The target was a bacterial protein of the TIGR01741 family, possibly a single domain of it. Its site comprised the edge and face of a β-sheet, together with the neighbouring helices and loops.

Target sequence: MTFEEKQSEMYNKIANEISGMIPVEWEKVYTIAYLDDEGGEVVFNYTKPGSDELNYYTDISRDYNISEKIFDDLWMNLYYLFMNLRDLFK

Starting minibinder, 90 residues: SEENLKEVIEEFKEAQEEVFPDNTEEEEKLKKEPLEIFKEALKEGVDAFIKMKLEKPEDPNEPIILVLYQFMLNEDGLWELVAAVKIPLN

Here is the predicted structure of the unmutated complex.
Amino acid sequence: MTFEEKQSEMYNKIANEISGMIPVEWEKVYTIAYLDDEGGEVVFNYTKPGSDELNYYTDISRDYNISEKIFDDLWMNLYYLFMNLRDLFK
Amino acid sequence: SEENLKEVIEEFKEAQEEVFPDNTEEEEKLKKEPLEIFKEALKEGVDAFIKMKLEKPEDPNEPIILVLYQFMLNEDGLWELVAAVKIPLN
Repeated sequence: MTFEEKQSEMYNKIANEISGMIPVEWEKVYTIAYLDDEGGEVVFNYTKPGSDELNYYTDISRDYNISEKIFDDLWMNLYYLFMNLRDLFK
Repeated sequence: SEENLKEVIEEFKEAQEEVFPDNTEEEEKLKKEPLEIFKEALKEGVDAFIKMKLEKPEDPNEPIILVLYQFMLNEDGLWELVAAVKIPLN
């Protein structure tokens, strides 16, 4: 697989993971990741169709009554995907 | 070095304008906040910084648009913009 194909595959995996973490219709997602060898942060906000209001990922578990354990596992998957994207350029 | 940091900040600003051309009030806030978060992340010793936007089109048969840029700290201790893309996902 080419580097560009690996890149595109990673982008699709990340988008799919975020989409699976948001249990309602969304229009835009804004994501920031900052990472090092020891860990890092991945945060995202989303908007609902027809609204510019930002909804924070940290509120999803509470707002939609999703188990914190389940949501944390999904977040860890997203985190590892971003770590893989980081490692692709190393 | 101080010159490299200034150059990377300018590249970050240019990448934001090139890759995120939408100018809603909320998107302008998101452009400014990521720059401040990037500056703070540089203090924390991270070696990767990734900003990503996903946008669903109104027509569900059209692809999600991904906008992304990625900065990496290289082996010489210099920050580089390693990805700046706007692509449809599949």

All structures and effects on binding described here were computed rather than measured. Each design made one replacement in the parent sequence, meaning the best-ranked sequence up to that point.

A48L, in the binder's first strand, ranked level with the starting sequence in predicted binding. Ala48 made a main-chain hydrogen bond with target Leu35 and touched target Arg86. Leucine kept both and added side-chain contact with Leu35, but some packing elsewhere was lost, including that of binder Ile50 against target Leu85. Alanine was retained.

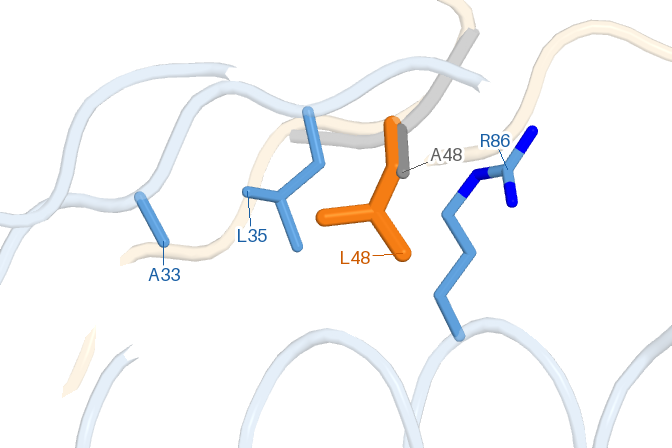
A48L with target Ala33, Leu35 and Arg86, showing the old side chain in gray, the new one in orange and the target residues in blue. Dashes in these pictures mark polar contacts in a single prediction; only those that persist from model to model count as bonds in the text.

P34Y, in the binder's second helix, amounted to a predicted upgrade to binding. Proline had touched only target Ile32. Tyrosine reached further across the sheet, lying against target Tyr30 and Ile32 and forming hydrogen bonds to target Asn45 and the backbone of Tyr30. A ring with a polar tip probably suited this mix of nonpolar surface and polar groups. The design became the parent sequence.

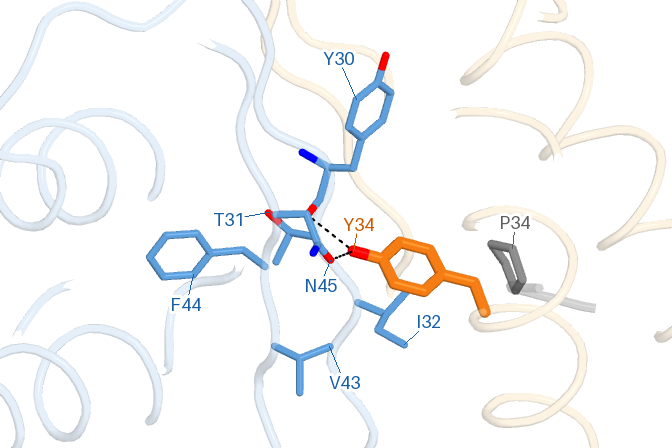
P34Y with target Tyr30, Ile32, Asn45 and their neighbours.

Modelled binding after L66Y, in the second strand, was tentatively unchanged. Leucine and tyrosine both rested against Tyr11 on a target helix, and the added hydroxyl found no partner on the target. Binder Leu54 gained contact with target Ile18, while the binder's last residue lost its hydrogen bond to target Asn12. Leu66 stayed.

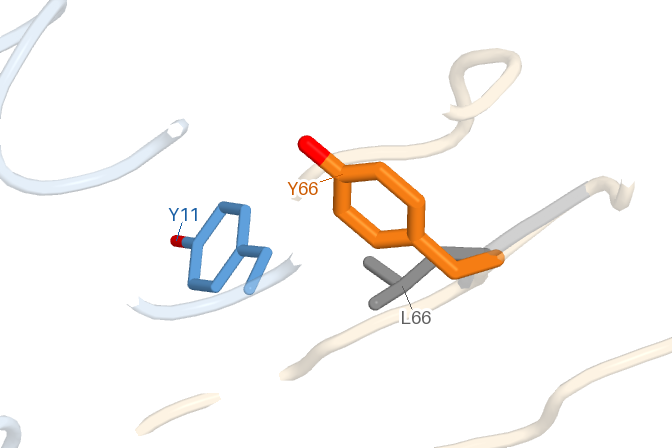
L66Y beside target Tyr11.

The prediction placed I87V, in the third strand, level with the parent sequence. Isoleucine had leaned on target Tyr11, which the shorter valine hardly reached. Several other binder side chains also covered that ring, which may explain why shortening this one was tolerated. The replacement was not carried forward.

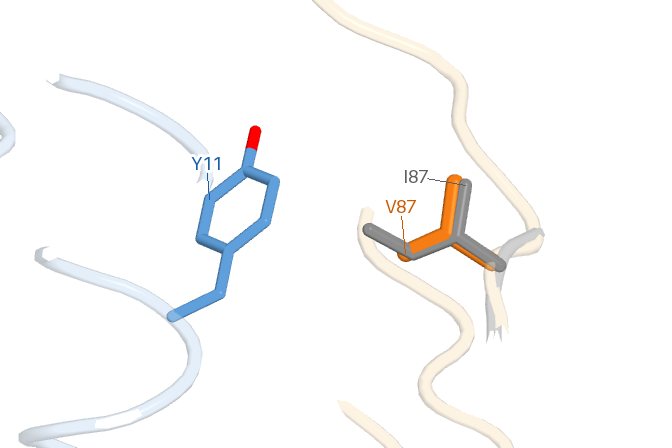
I87V beside target Tyr11.

Y34L, in the second helix, counted as a downgrade to expected binding. Leucine preserved the contact with target Ile32 but gave up the packing against target Tyr30 and the hydrogen bonds to its backbone and to target Asn45. The bond from binder Glu33 to target Tyr56 also disappeared. Nonpolar contact with Ile32 alone seemed a poor substitute, and tyrosine was kept.

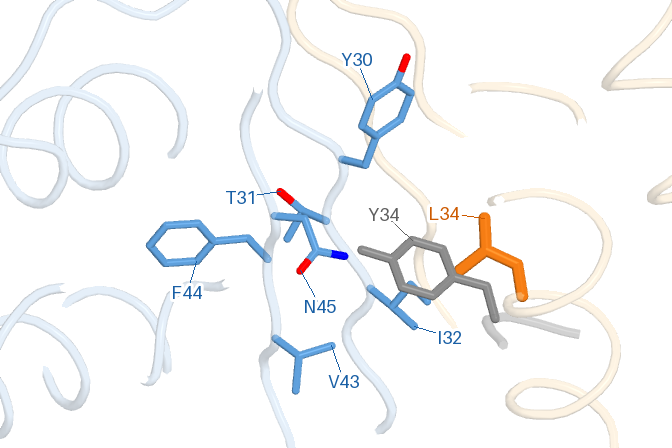
Y34L with target Tyr30, Ile32, Asn45 and nearby strand residues.

Predicted binding after D47F, at the start of the first strand, appeared unchanged. Aspartate had formed salt bridges with target Arg86 and Lys90 while sitting near the like charge of target Asp37. Phenylalanine lay against target Asp36 and Asp37 and kept the main-chain bond to target Leu35. Losing attraction and repulsion together may have balanced out. Asp47 remained.

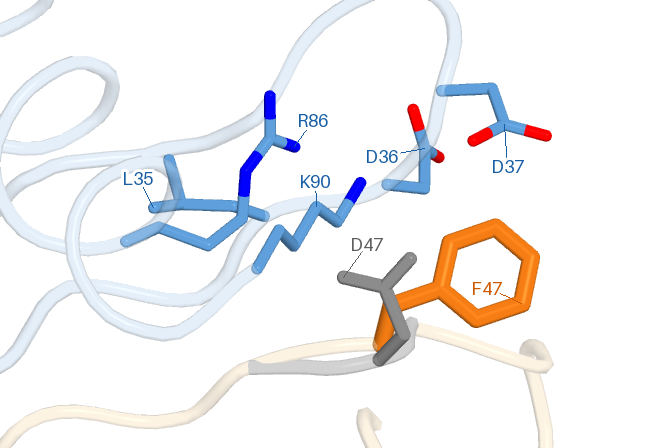
D47F with target Leu35, Asp36, Asp37, Arg86 and Lys90.

F49Q, also in the first strand, ranked above the parent sequence in computed binding. Phenylalanine had touched target Ile32 and Tyr34, and glutamine kept only the latter. However, binder Phe12 now reached Ile32, and the binder's own Tyr34 gained contact with target Thr31 and a hydrogen bond to the backbone of target Asn45. Removing a bulky ring may have let these residues settle against the sheet. F49Q was carried forward with P34Y.

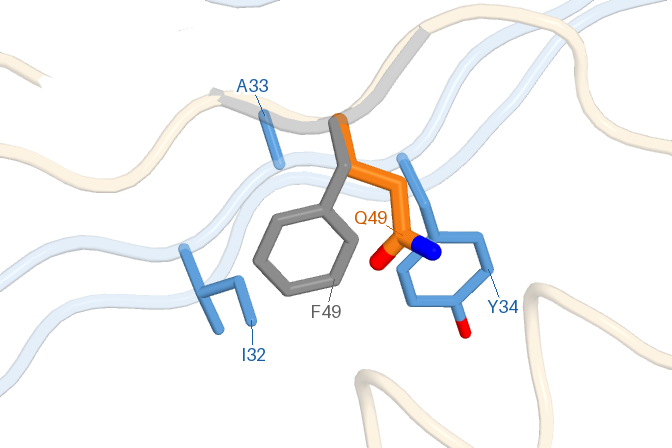
F49Q with target Ile32, Ala33 and Tyr34.

Y34F, in the second helix, represented a predicted downgrade to binding. The phenylalanine ring still met target Tyr30, Thr31 and Ile32, but it lost contact with target Val43 and made none of the hydrogen bonds to target Tyr30 and Asn45. Because the two side chains differ only by a hydroxyl, the comparison suggested that this group mattered beyond the packing of the ring. Tyrosine again stayed.

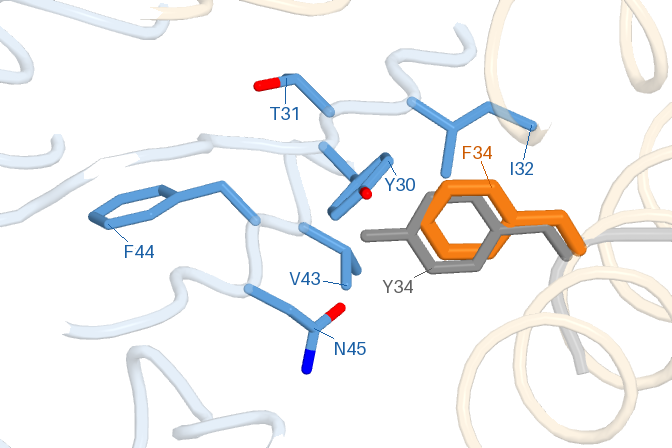
Y34F with target Tyr30, Thr31, Ile32, Val43 and Asn45.

After V85L, in the third strand, modelled binding seemed no different. Valine and leucine each touched target Tyr11, and no other contact changed. The extra carbon apparently fitted without reaching anything new, so the parent sequence kept valine.

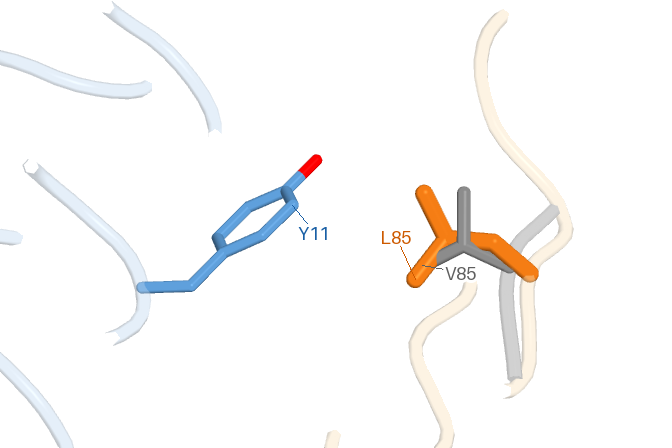
V85L beside target Tyr11.

The calculation put K51L, in the first strand, above the parent sequence. Both lysine and leucine only grazed target Thr31, so direct contacts did not explain the gain. Binder Lys53 was no longer near the like charge of target Lys28, which may have helped, although binder Tyr34 lost its bond to the backbone of target Asn45 and binder Phe38 left target Ile32. K51L joined P34Y and F49Q in the parent sequence.

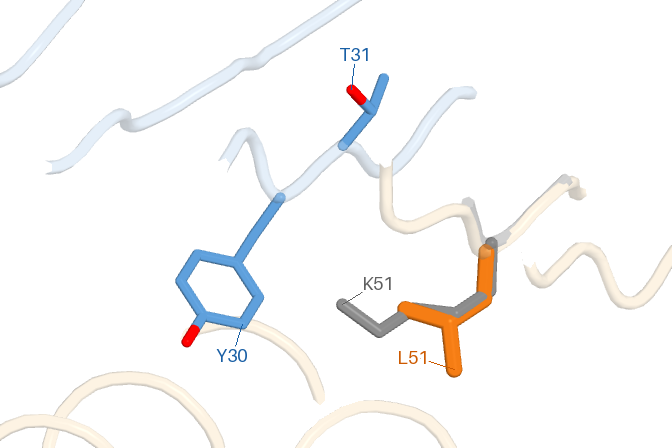
K51L with target Tyr30 and Thr31.

L68F, in the second strand, was a neutral replacement for predicted binding. Leucine had touched target Tyr11, whereas phenylalanine spanned target Tyr11 and Leu85. Elsewhere, binder Glu26 came close to target Asp52, a pairing of like charges that might have offset the added packing. Leu68 was retained.

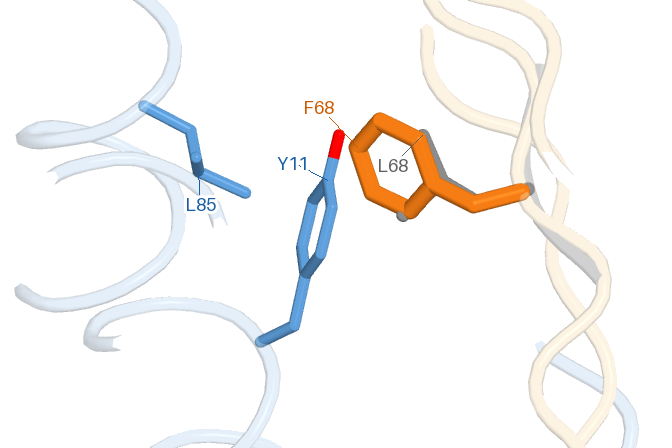
L68F with target Tyr11 and Leu85.

Computed binding after V19L, in the first helix, was tentatively unchanged. Valine had sat against target Tyr30, while leucine, although larger, made only marginal contact. Binder Lys53 also returned to the vicinity of target Lys28. A longer side chain did not give a closer fit here, and the design was set aside.

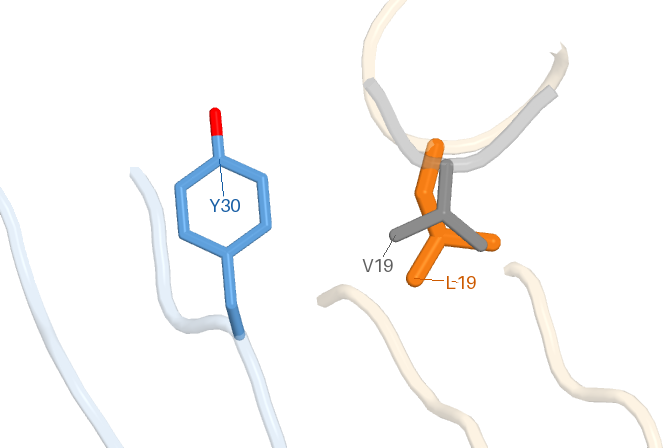
V19L beside target Tyr30.

E55N, at the end of the first strand, came out level with the parent sequence in the prediction. Glutamate had lain against target Lys28 without forming a salt bridge, and asparagine only brushed target Glu27 and Lys28. The negative charge therefore seemed to contribute little. Glu55 stayed.

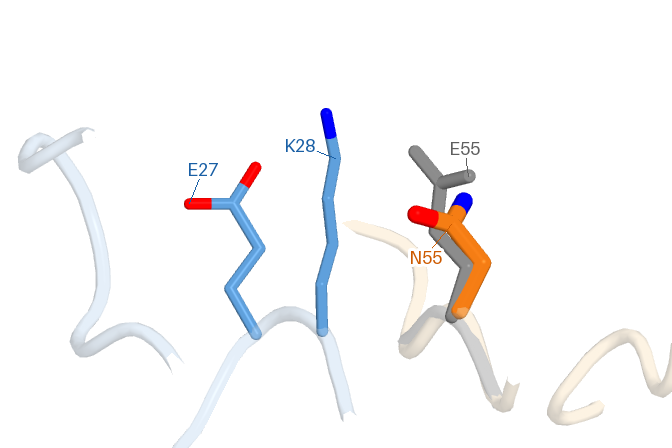
E55N with target Glu27 and Lys28.

F20Y, in the loop after the first helix, could be regarded as neutral for expected binding. Either ring rested on target Tyr30, and binder Tyr34 regained contact with target Val43. Unlike the hydroxyl at binder position 34, the new one formed no hydrogen bond to the target, perhaps explaining the lack of benefit. Phenylalanine was kept.

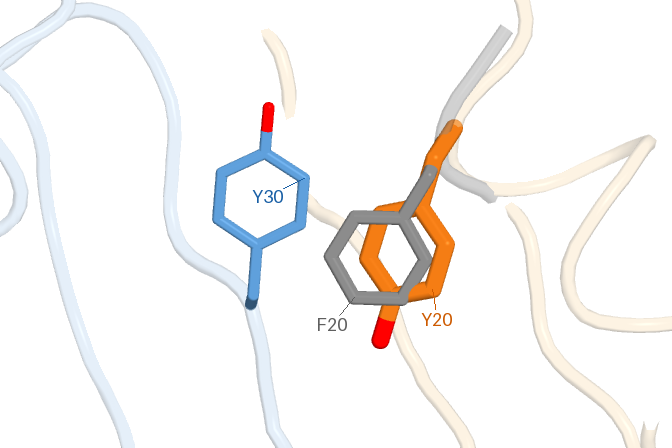
F20Y beside target Tyr30.

Predicted binding after N90Q, at the binder's C-terminus, looked unchanged. Both residues formed a hydrogen bond to target Asn12 through their own backbone, an interaction unlikely to depend much on side-chain length. The replacement was not adopted.

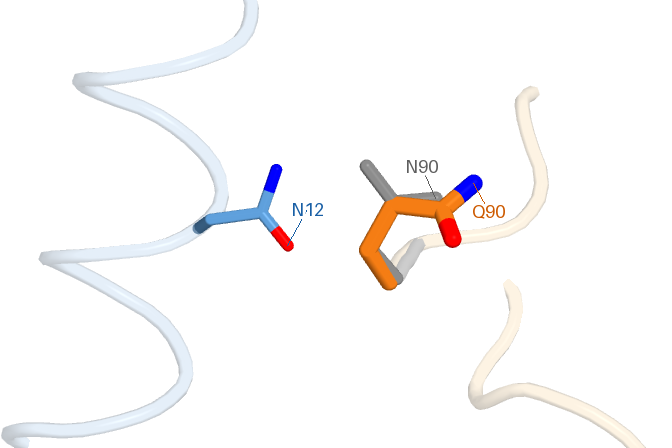
N90Q beside target Asn12.

The computed ranking left D47I, in the first strand, level with the parent sequence. Isoleucine kept the main-chain bond to target Leu35 and exchanged the aspartate's charge interactions for packing against target Asp36, Asp37 and Arg86. Together with D47F, this suggested that the salt bridges were replaceable while the backbone pairing persisted. Asp47 remained in place.

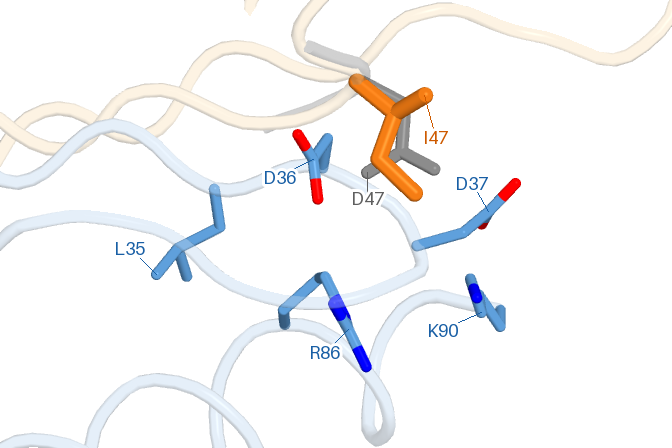
D47I with target Leu35, Asp36, Asp37, Arg86 and Lys90.

I64R, in the loop before the second strand, was neutral for modelled binding. Isoleucine had touched target Trp26, whereas arginine formed hydrogen bonds to target Asn16 and Ser19. Binder Met52 and Leu54 also lost some of their nonpolar contacts, so the new polar bonds may only have compensated for lost packing. Isoleucine was retained.

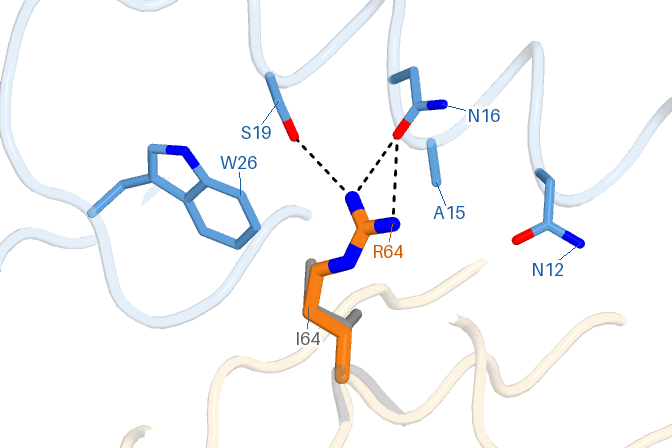
I64R with target Asn12, Ala15, Asn16, Ser19 and Trp26.

Expected binding after E26D, in the second helix, was tentatively the same. Aspartate kept the glutamate's contact with target Leu54 and also touched target Asp52. The charge was conserved, and contact with another acidic residue probably offered little. Glu26 stayed.

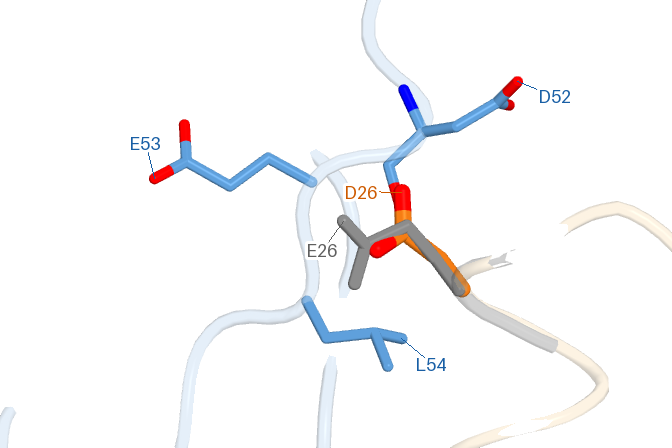
E26D with target Asp52, Glu53 and Leu54.

The best design overall carried P34Y, F49Q and K51L. It ranked far above the starting sequence in predicted binding, and its interface was modelled with confidence.

Final sequence: SEENLKEVIEEFKEAQEEVFPDNTEEEEKLKKEYLEIFKEALKEGVDAQILMKLEKPEDPNEPIILVLYQFMLNEDGLWELVAAVKIPLN

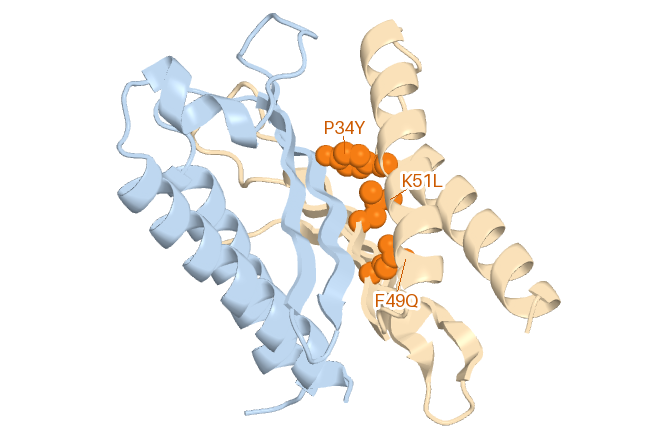
The final complex, with the target in pale blue, the binder in pale orange and the side chains that differ from the start as orange spheres.

Taken together, the predictions favored a binder that paired with the edge of the target's sheet and laid a helix across its face. Binder residues 47, 48, 50, 52, 54 and 56 supplied main-chain hydrogen bonds along target residues 27 to 35. The nonpolar binder side chains Ile50, Met52 and Leu54 reached the target's helices, while binder Leu66, Leu68, Val85 and Ile87 gathered around target Tyr11, and binder Gln70, Met72 and Val82 met target Phe89.

The clearest side-chain preference was for tyrosine at binder position 34, with its ring against target Tyr30 to Ile32 and its hydroxyl bonded to target Asn45 and the Tyr30 backbone. The predictions also favored glutamine over phenylalanine at binder position 49 and leucine over lysine at 51, possibly through indirect effects. Extra bulk around target Tyr11, nonpolar residues at binder position 47 and the replacements tried in the binder's loops brought no predicted gain. The choices to avoid were proline, leucine and phenylalanine at binder position 34, all of which lacked the hydroxyl and ranked below tyrosine.